The target was a DNA transformation protein from Polymorphobacter: MTRPAMTDWLEEALAPLGQIKVGAMFGGFGVSLDGLAFGLVADDLLYLKCDDATEARFVAEGLAPFAYEKAGVMVAQNRRGRYRRAPDAAMDDAEVLREWAGLALAAARRVKRPAGPRRGPRSSLSRPW

The starting binder was an antibody Fv: VH: EVQLVQSGAEVKKPGESLKISCKGSGYTFTKYYIHWVRQAPGQRLEWMGSIFAGSGKPAYNQKFKDRFVFSLDTSVSTAYLQISSLKAEDTAVYYCARQRLLYLDYWGQGTTVTVSS VL: DIQMTQSPSSVSASVGDRVTITCSASQGIFGFLNWYQQKPGKAPKLLIYHSSNLQSGVPSRFSGSGSGTDFTLTISSLQPEDFATYYCQYVESDTGTFGGGTKLEIK

Predicted structure:
Amino acid sequence: MTRPAMTDWLEEALAPLGQIKVGAMFGGFGVSLDGLAFGLVADDLLYLKCDDATEARFVAEGLAPFAYEKAGVMVAQNRRGRYRRAPDAAMDDAEVLREWAGLALAAARRVKRPAGPRRGPRSSLSRPW
Amino acid sequence: EVQLVQSGAEVKKPGESLKISCKGSGYTFTKYYIHWVRQAPGQRLEWMGSIFAGSGKPAYNQKFKDRFVFSLDTSVSTAYLQISSLKAEDTAVYYCARQRLLYLDYWGQGTTVTVSS
Amino acid sequence: DIQMTQSPSSVSASVGDRVTITCSASQGIFGFLNWYQQKPGKAPKLLIYHSSNLQSGVPSRFSGSGSGTDFTLTISSLQPEDFATYYCQYVESDTGTFGGGTKLEIK
């Protein structure tokens, strides 16, 4: 498995917030900070966790939801959590990345549950993740 | 040049209603949250809640879920705080502030509200 | 809900003194703690965002540090215009908890 090209950037830019881990999973990579999952990388694009409290901000910036193809139809999994694109500027500006990651971490914290097998976009193929 | 300008001071009696305005200028109003913050005389800052100017979706501190309503008129880049059934304890300065992602970078000048018999 | 505990509640100090104010969050907030200054009769003013970043126009005698749950604001050499009340805050889309404030007074 080849790590995403952005992994070094994520680790460097987010280091002031805590320890970043990028771990392989089906169809991409999960991103966590101090054990709190808040992002994913698919096709070299960063997606950030959002919830009812933060999603309107992503929508206002035109940031697309994470979706995958199932049986010829694009599906956005909402049972395991919602993810939306990080702004493109986050790949060039550490302050932008930290601010948007902060929103994702806040959304992730509101659940306050241990990570376990998930059937989100990744689990629509009947795999734990 | 970012500014938040609030409406003027209010003197009211218990049971009346009021509506405070907060007009934003110098930025794209609909891309930001506006927060409302209360400060009773001699007291600490108290967070009341927020509204996203792009959607009109409010979030309230549980303490302020009744009698307090946030609203917008995006055509004039203005947020509103409406308080109904005023009580003496509503006497305070009310501030609006703009949220940049995870901090409040610009504040209105405050609106002093006095509720007395 | 995230609670912010700020101390001390007041400080009596002289011009030229070093002053340190602390703020503790009831849960980890990573580094997203902000500091505001408020003078009597005025709106609060942002001093420091995200623990340690000085807002434009804030004198370099102000500094902040901390991450996780414990944060500090330091004024390295107190000036007459620094006598004010200081607040810490964590804010996001649906929360905006302030600390109780620290009133900094002339000794």

The site was largely helical. Target residues A53 to E61 faced mainly VH, the stretch from E95 to R110 met both chains, and L17, L33 and L36 formed a hydrophobic patch opposite CDR-L1. Binder residues are marked VH or VL and numbered sequentially along each chain, not by an antibody scheme; unmarked residues are the target's. All structures and effects on binding were computed, and none was measured. Each round was compared with the template, the best design up to that point.

The first round introduced VH L102M in CDR-H3, where leucine rested against G102 and L103. Predicted affinity increased, and the mutant became the template. Methionine kept the same partners, so the contacts did not readily explain the gain, although its flexible side chain may have fitted the helix surface better.

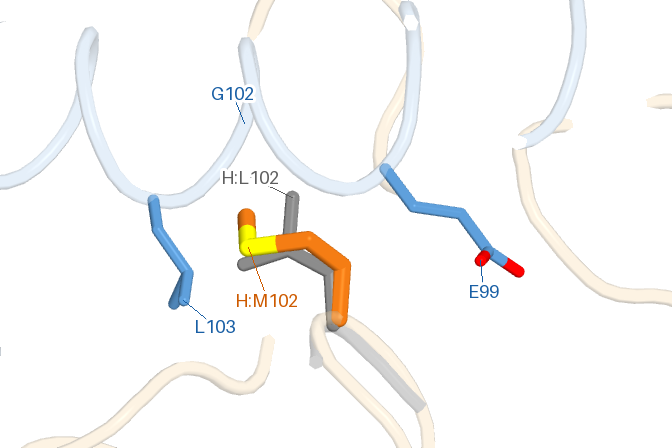
VH L102M beside target E99, G102 and L103, with the old binder laid onto the new pose (old side chain gray, new orange, target residues blue). Dashes in these pictures mark polar contacts in a single prediction; the text goes by what most predictions agree on, which may be fewer bonds.

VL H50F replaced a CDR-L2 histidine that hydrogen-bonded to E95 and lay against E99. The mutation was expected to hurt and was dropped. Phenylalanine packed against R98 and E99 but could not bond to E95, suggesting that this acidic surface preferred a polar ring.

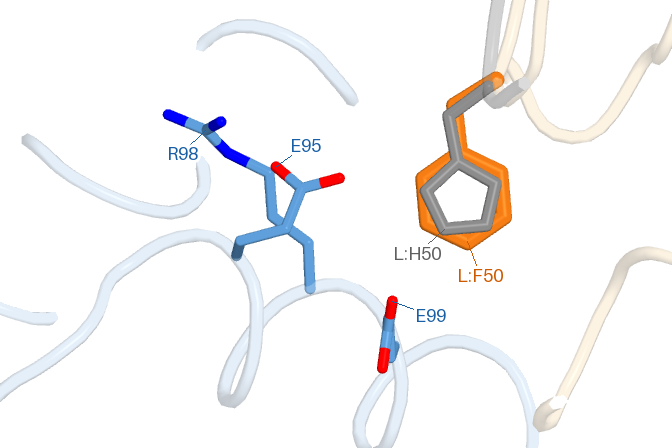
VL H50F with target E95, R98 and E99.

Next came VH Y33F/VL S93P. The tyrosine bonded to the backbone of A53 and leaned on R57, while the serine only grazed A53, T54 and L103. Together the mutations were predicted to boost binding, and both entered the template. VH F33 gave up the hydrogen bond but stayed on R57, VL P93 settled against all the residues serine had grazed, and VL E92 gained a salt bridge to R109. Proline may have filled the space and stiffened CDR-L3, but neither mutation was tested alone.

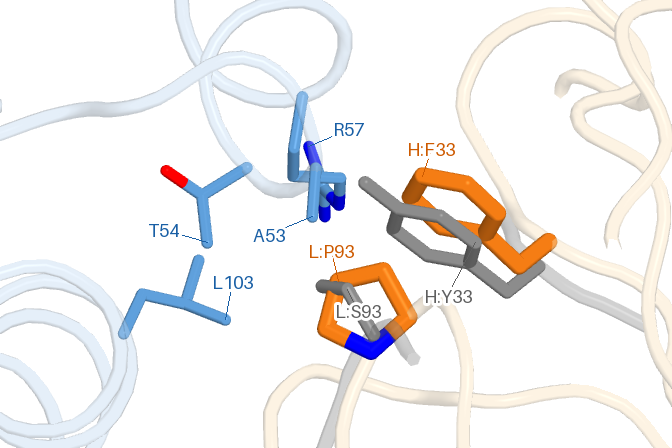
VH Y33F/VL S93P with target A53, T54, R57 and L103.

VL F30I altered the CDR-L1 ring lying on L33, L36 and L105. Predicted affinity fell sharply, and the template was retained. The complex could not be modelled with confidence, so no new contacts could be assigned. A shorter, branched side chain may have been unable to span these leucines.

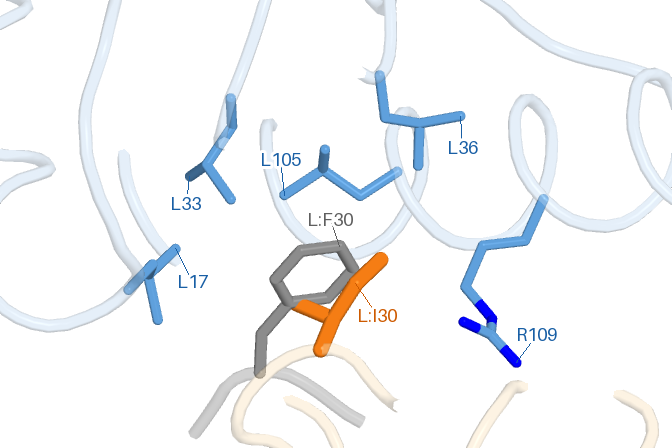
VL F30I with target L17, L33, L36, L105 and R109.

In VH R100H/VL N53Y, the arginine had formed a salt bridge with E99 while sitting near the like charge of R57, and the asparagine had scarcely reached E95. Predicted affinity was essentially unchanged, and the pair was not adopted. Histidine hydrogen-bonded to E99, and tyrosine both bonded to and packed against R98. These contacts, with relief of the repulsion, may have offset the lost salt bridge.

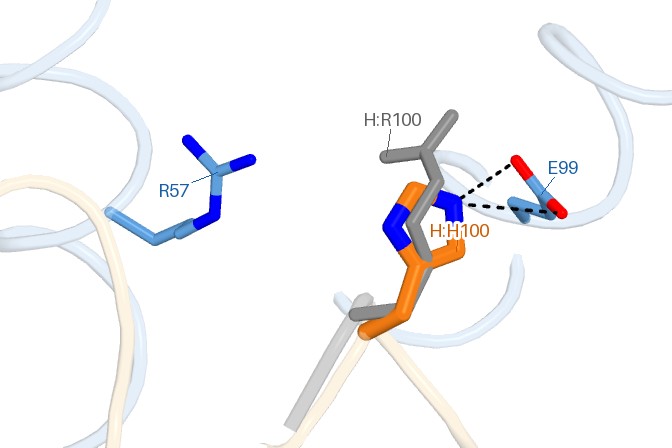
VH R100H with target R57 and E99.

The sixth round combined VH K31N/VL F30Q. The CDR-H1 lysine paired with E61, touched A60 and bonded to R57 through its backbone; the phenylalanine covered L33, L36 and L105. The combination was predicted to diminish binding and was set aside. Asparagine held only A60, while glutamine lost L36 and acquired a hydrogen bond to R109. Either the missing charge or the reduced hydrophobic cover could have been responsible.

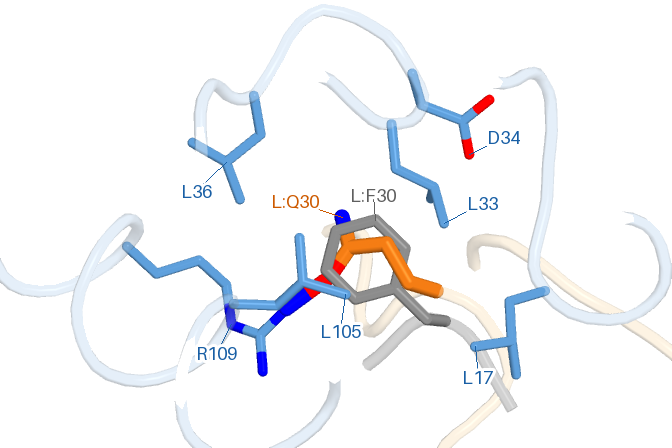
VL F30Q with target L17, L33, D34, L36, L105 and R109.

VH Y32F/L101I changed a tyrosine resting on R57 and a CDR-H3 leucine nestled among R57, E99, W100 and L103. This was expected to hurt considerably, and neither mutation was kept. VH F32 had no stable contact with the target, and VH I101 retained only E99 and L103. Both had let go of R57, and isoleucine, which branches nearer the backbone, perhaps fitted the pocket poorly.

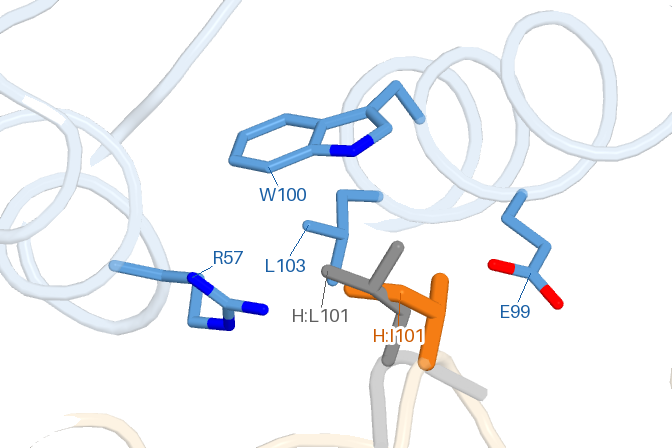
VH L101I with target R57, E99, W100 and L103.

VH L101F/VL G31R enlarged the same pocket leucine along with a CDR-L1 glycine that had just brushed L17. A large decrease in predicted affinity left the template as it was. Phenylalanine kept E99, W100 and L103 but lost R57, while arginine lay on L17 and bonded to the backbone of P16. The whole binder shifted, possibly to accommodate the bulk of one or both side chains.

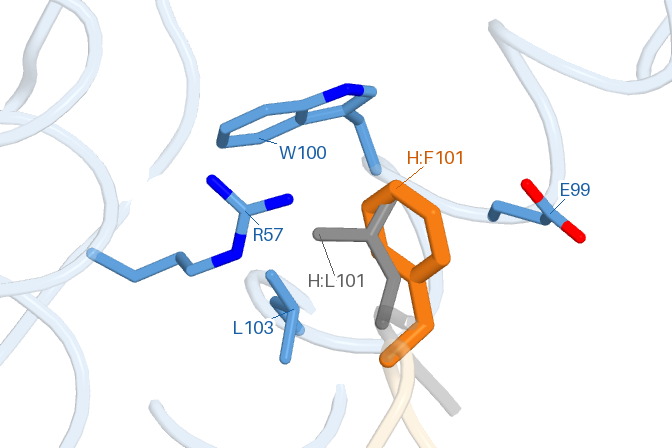
VH L101F with target R57, E99, W100 and L103.

VL F32T was tested alone, replacing a CDR-L1 ring in contact with L17, R98 and G102. It was predicted to diminish binding severely and was rejected. Threonine made only marginal contact with G102. Because glycine has no side chain, it leaves a hollow on a helix, which the ring had probably filled while reaching across to L17.

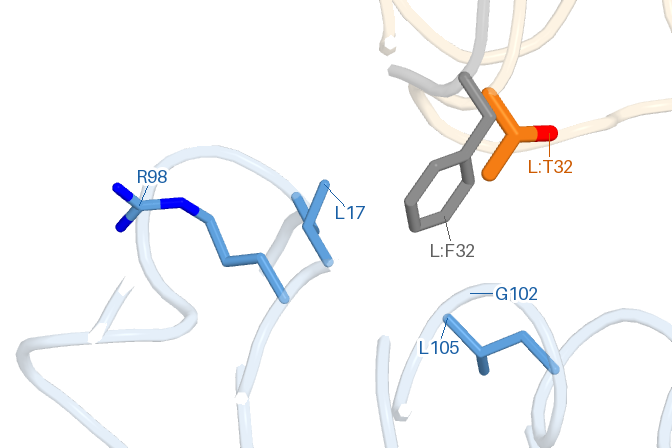
VL F32T with target L17, R98, G102 and L105.

The tenth round, VH K31L/VL F32Q, exchanged the lysine paired with E61 and the same ring over G102. Predicted affinity dropped steeply, so the template stood. Leucine preserved the contacts with R57 and A60 but not the salt bridge. Glutamine touched G102 and bonded to its backbone, yet missed L17 and R98. The new hydrogen bond apparently could not make up for these combined losses.

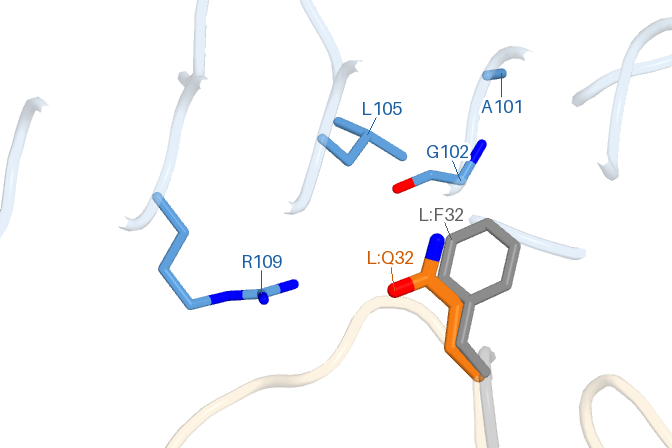
VL F32Q with target A101, G102, L105 and R109, the old binder laid onto the new pose.

VH K31H/VL F32S revisited the lysine at E61 and the ring spanning L17, R98 and G102. The pair was expected to hurt badly and was discarded. No reliable binding arrangement emerged. The small serine might have sufficed to cause this, given the result with threonine, but the histidine's share was unknown.

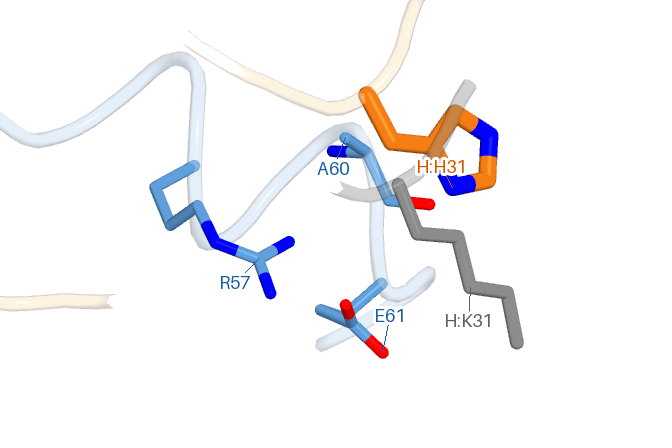
VH K31H with target R57, A60 and E61.

VL Y90F removed the hydroxyl through which this CDR-L3 tyrosine bonded to R109. Predicted affinity decreased markedly, and tyrosine was retained. Phenylalanine hardly reached R109. Since the side chains differed only by the hydroxyl, that hydrogen bond was probably important in this template.

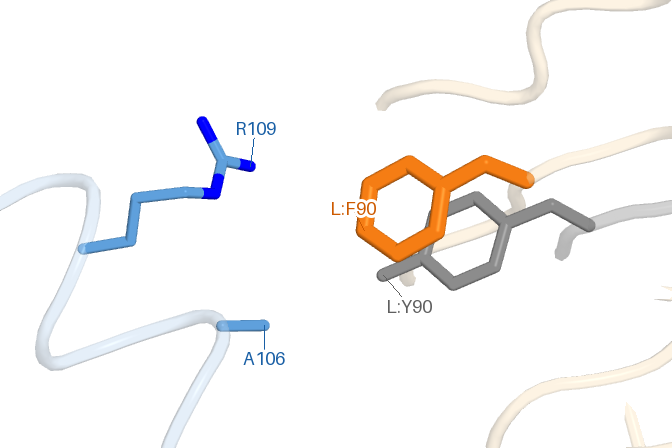
VL Y90F with target A106 and R109.

VH T30Y/L101I paired a change to a threonine at the fringe of A60 with another to the leucine among R57, E99, W100 and L103. The mutations were predicted to diminish binding greatly and were not carried forward. Tyrosine remained peripheral. Isoleucine kept W100 this time but again lost R57, and neighbouring VH M102 came away from L103. This pointed toward the shape of VH L101 as important, although that position was never changed alone.

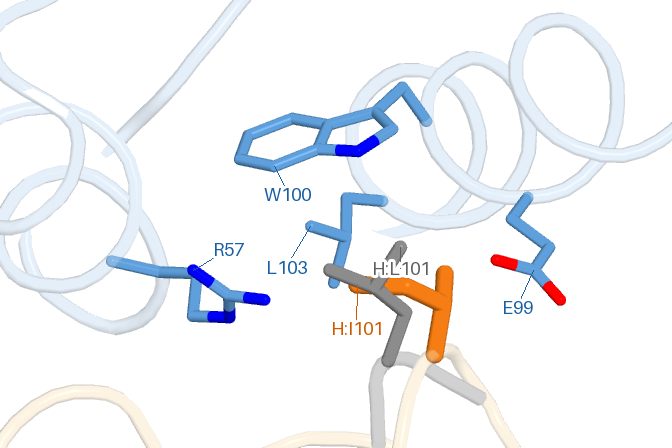
VH L101I with target R57, E99, W100 and L103.

VL Q27Y/G31I changed two CDR-L1 residues that made only glancing contact, glutamine with R109 and glycine with L17. The pair was expected to help and became the template. Tyrosine lay against R109 and hydrogen-bonded to it, while isoleucine covered P16 and L17. VL F30 also reached L17, and VL N53 bonded to E95. The interface seemed to have grown at its edges with its core intact, though the credit could not be divided between the mutations.

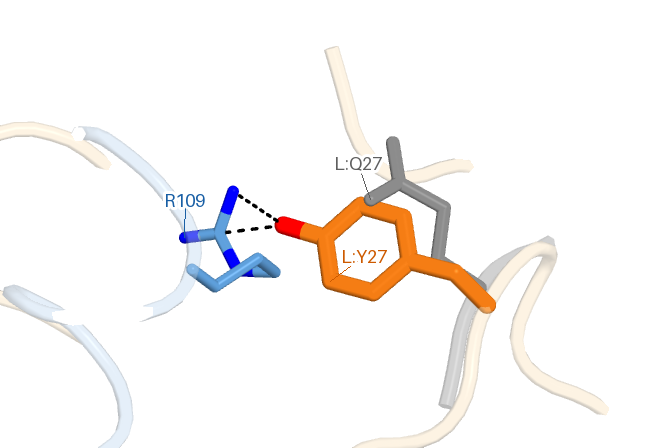
VL Q27Y with target R109.

The best design overall therefore carried VH Y33F/L102M and VL Q27Y/G31I/S93P. Its interface was modelled with confidence, and its predicted affinity was far above that of the starting Fv.

Its sequence was: VH: EVQLVQSGAEVKKPGESLKISCKGSGYTFTKYFIHWVRQAPGQRLEWMGSIFAGSGKPAYNQKFKDRFVFSLDTSVSTAYLQISSLKAEDTAVYYCARQRLMYLDYWGQGTTVTVSS VL: DIQMTQSPSSVSASVGDRVTITCSASYGIFIFLNWYQQKPGKAPKLLIYHSSNLQSGVPSRFSGSGSGTDFTLTISSLQPEDFATYYCQYVEPDTGTFGGGTKLEIK

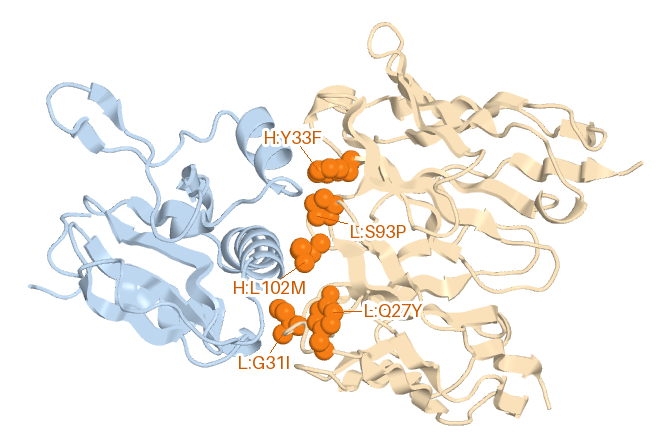
The whole final complex, with the target pale blue, the binder pale orange and side chains that differ from the start shown as orange spheres.

For this target, the predictions favored a hydrophobic core with polar partners around it. The clearest needs were aromatic rings at VL F30, over the leucine patch, and at VL F32, over G102. In CDR-H3 they favored methionine at VH 102 and, on evidence from paired mutations only, leucine at VH 101. Around the core, the preferred arrangement placed VH K31 against E61, VL H50 against E95, and VL E92 and D94 against the basic R109 and R110. The hydroxyl of VL Y90 also appeared worth keeping, although in the best design it was VL Y27 that showed a clear bond to R109. Lightly engaged positions offered room for added packing, as with VL Y27, I31 and P93, each introduced as part of a pair. The changes to avoid were shrinking the rings at VL 30 and 32 or making them polar, reshaping VH L101, and removing the groups that met E61, E95 or R109.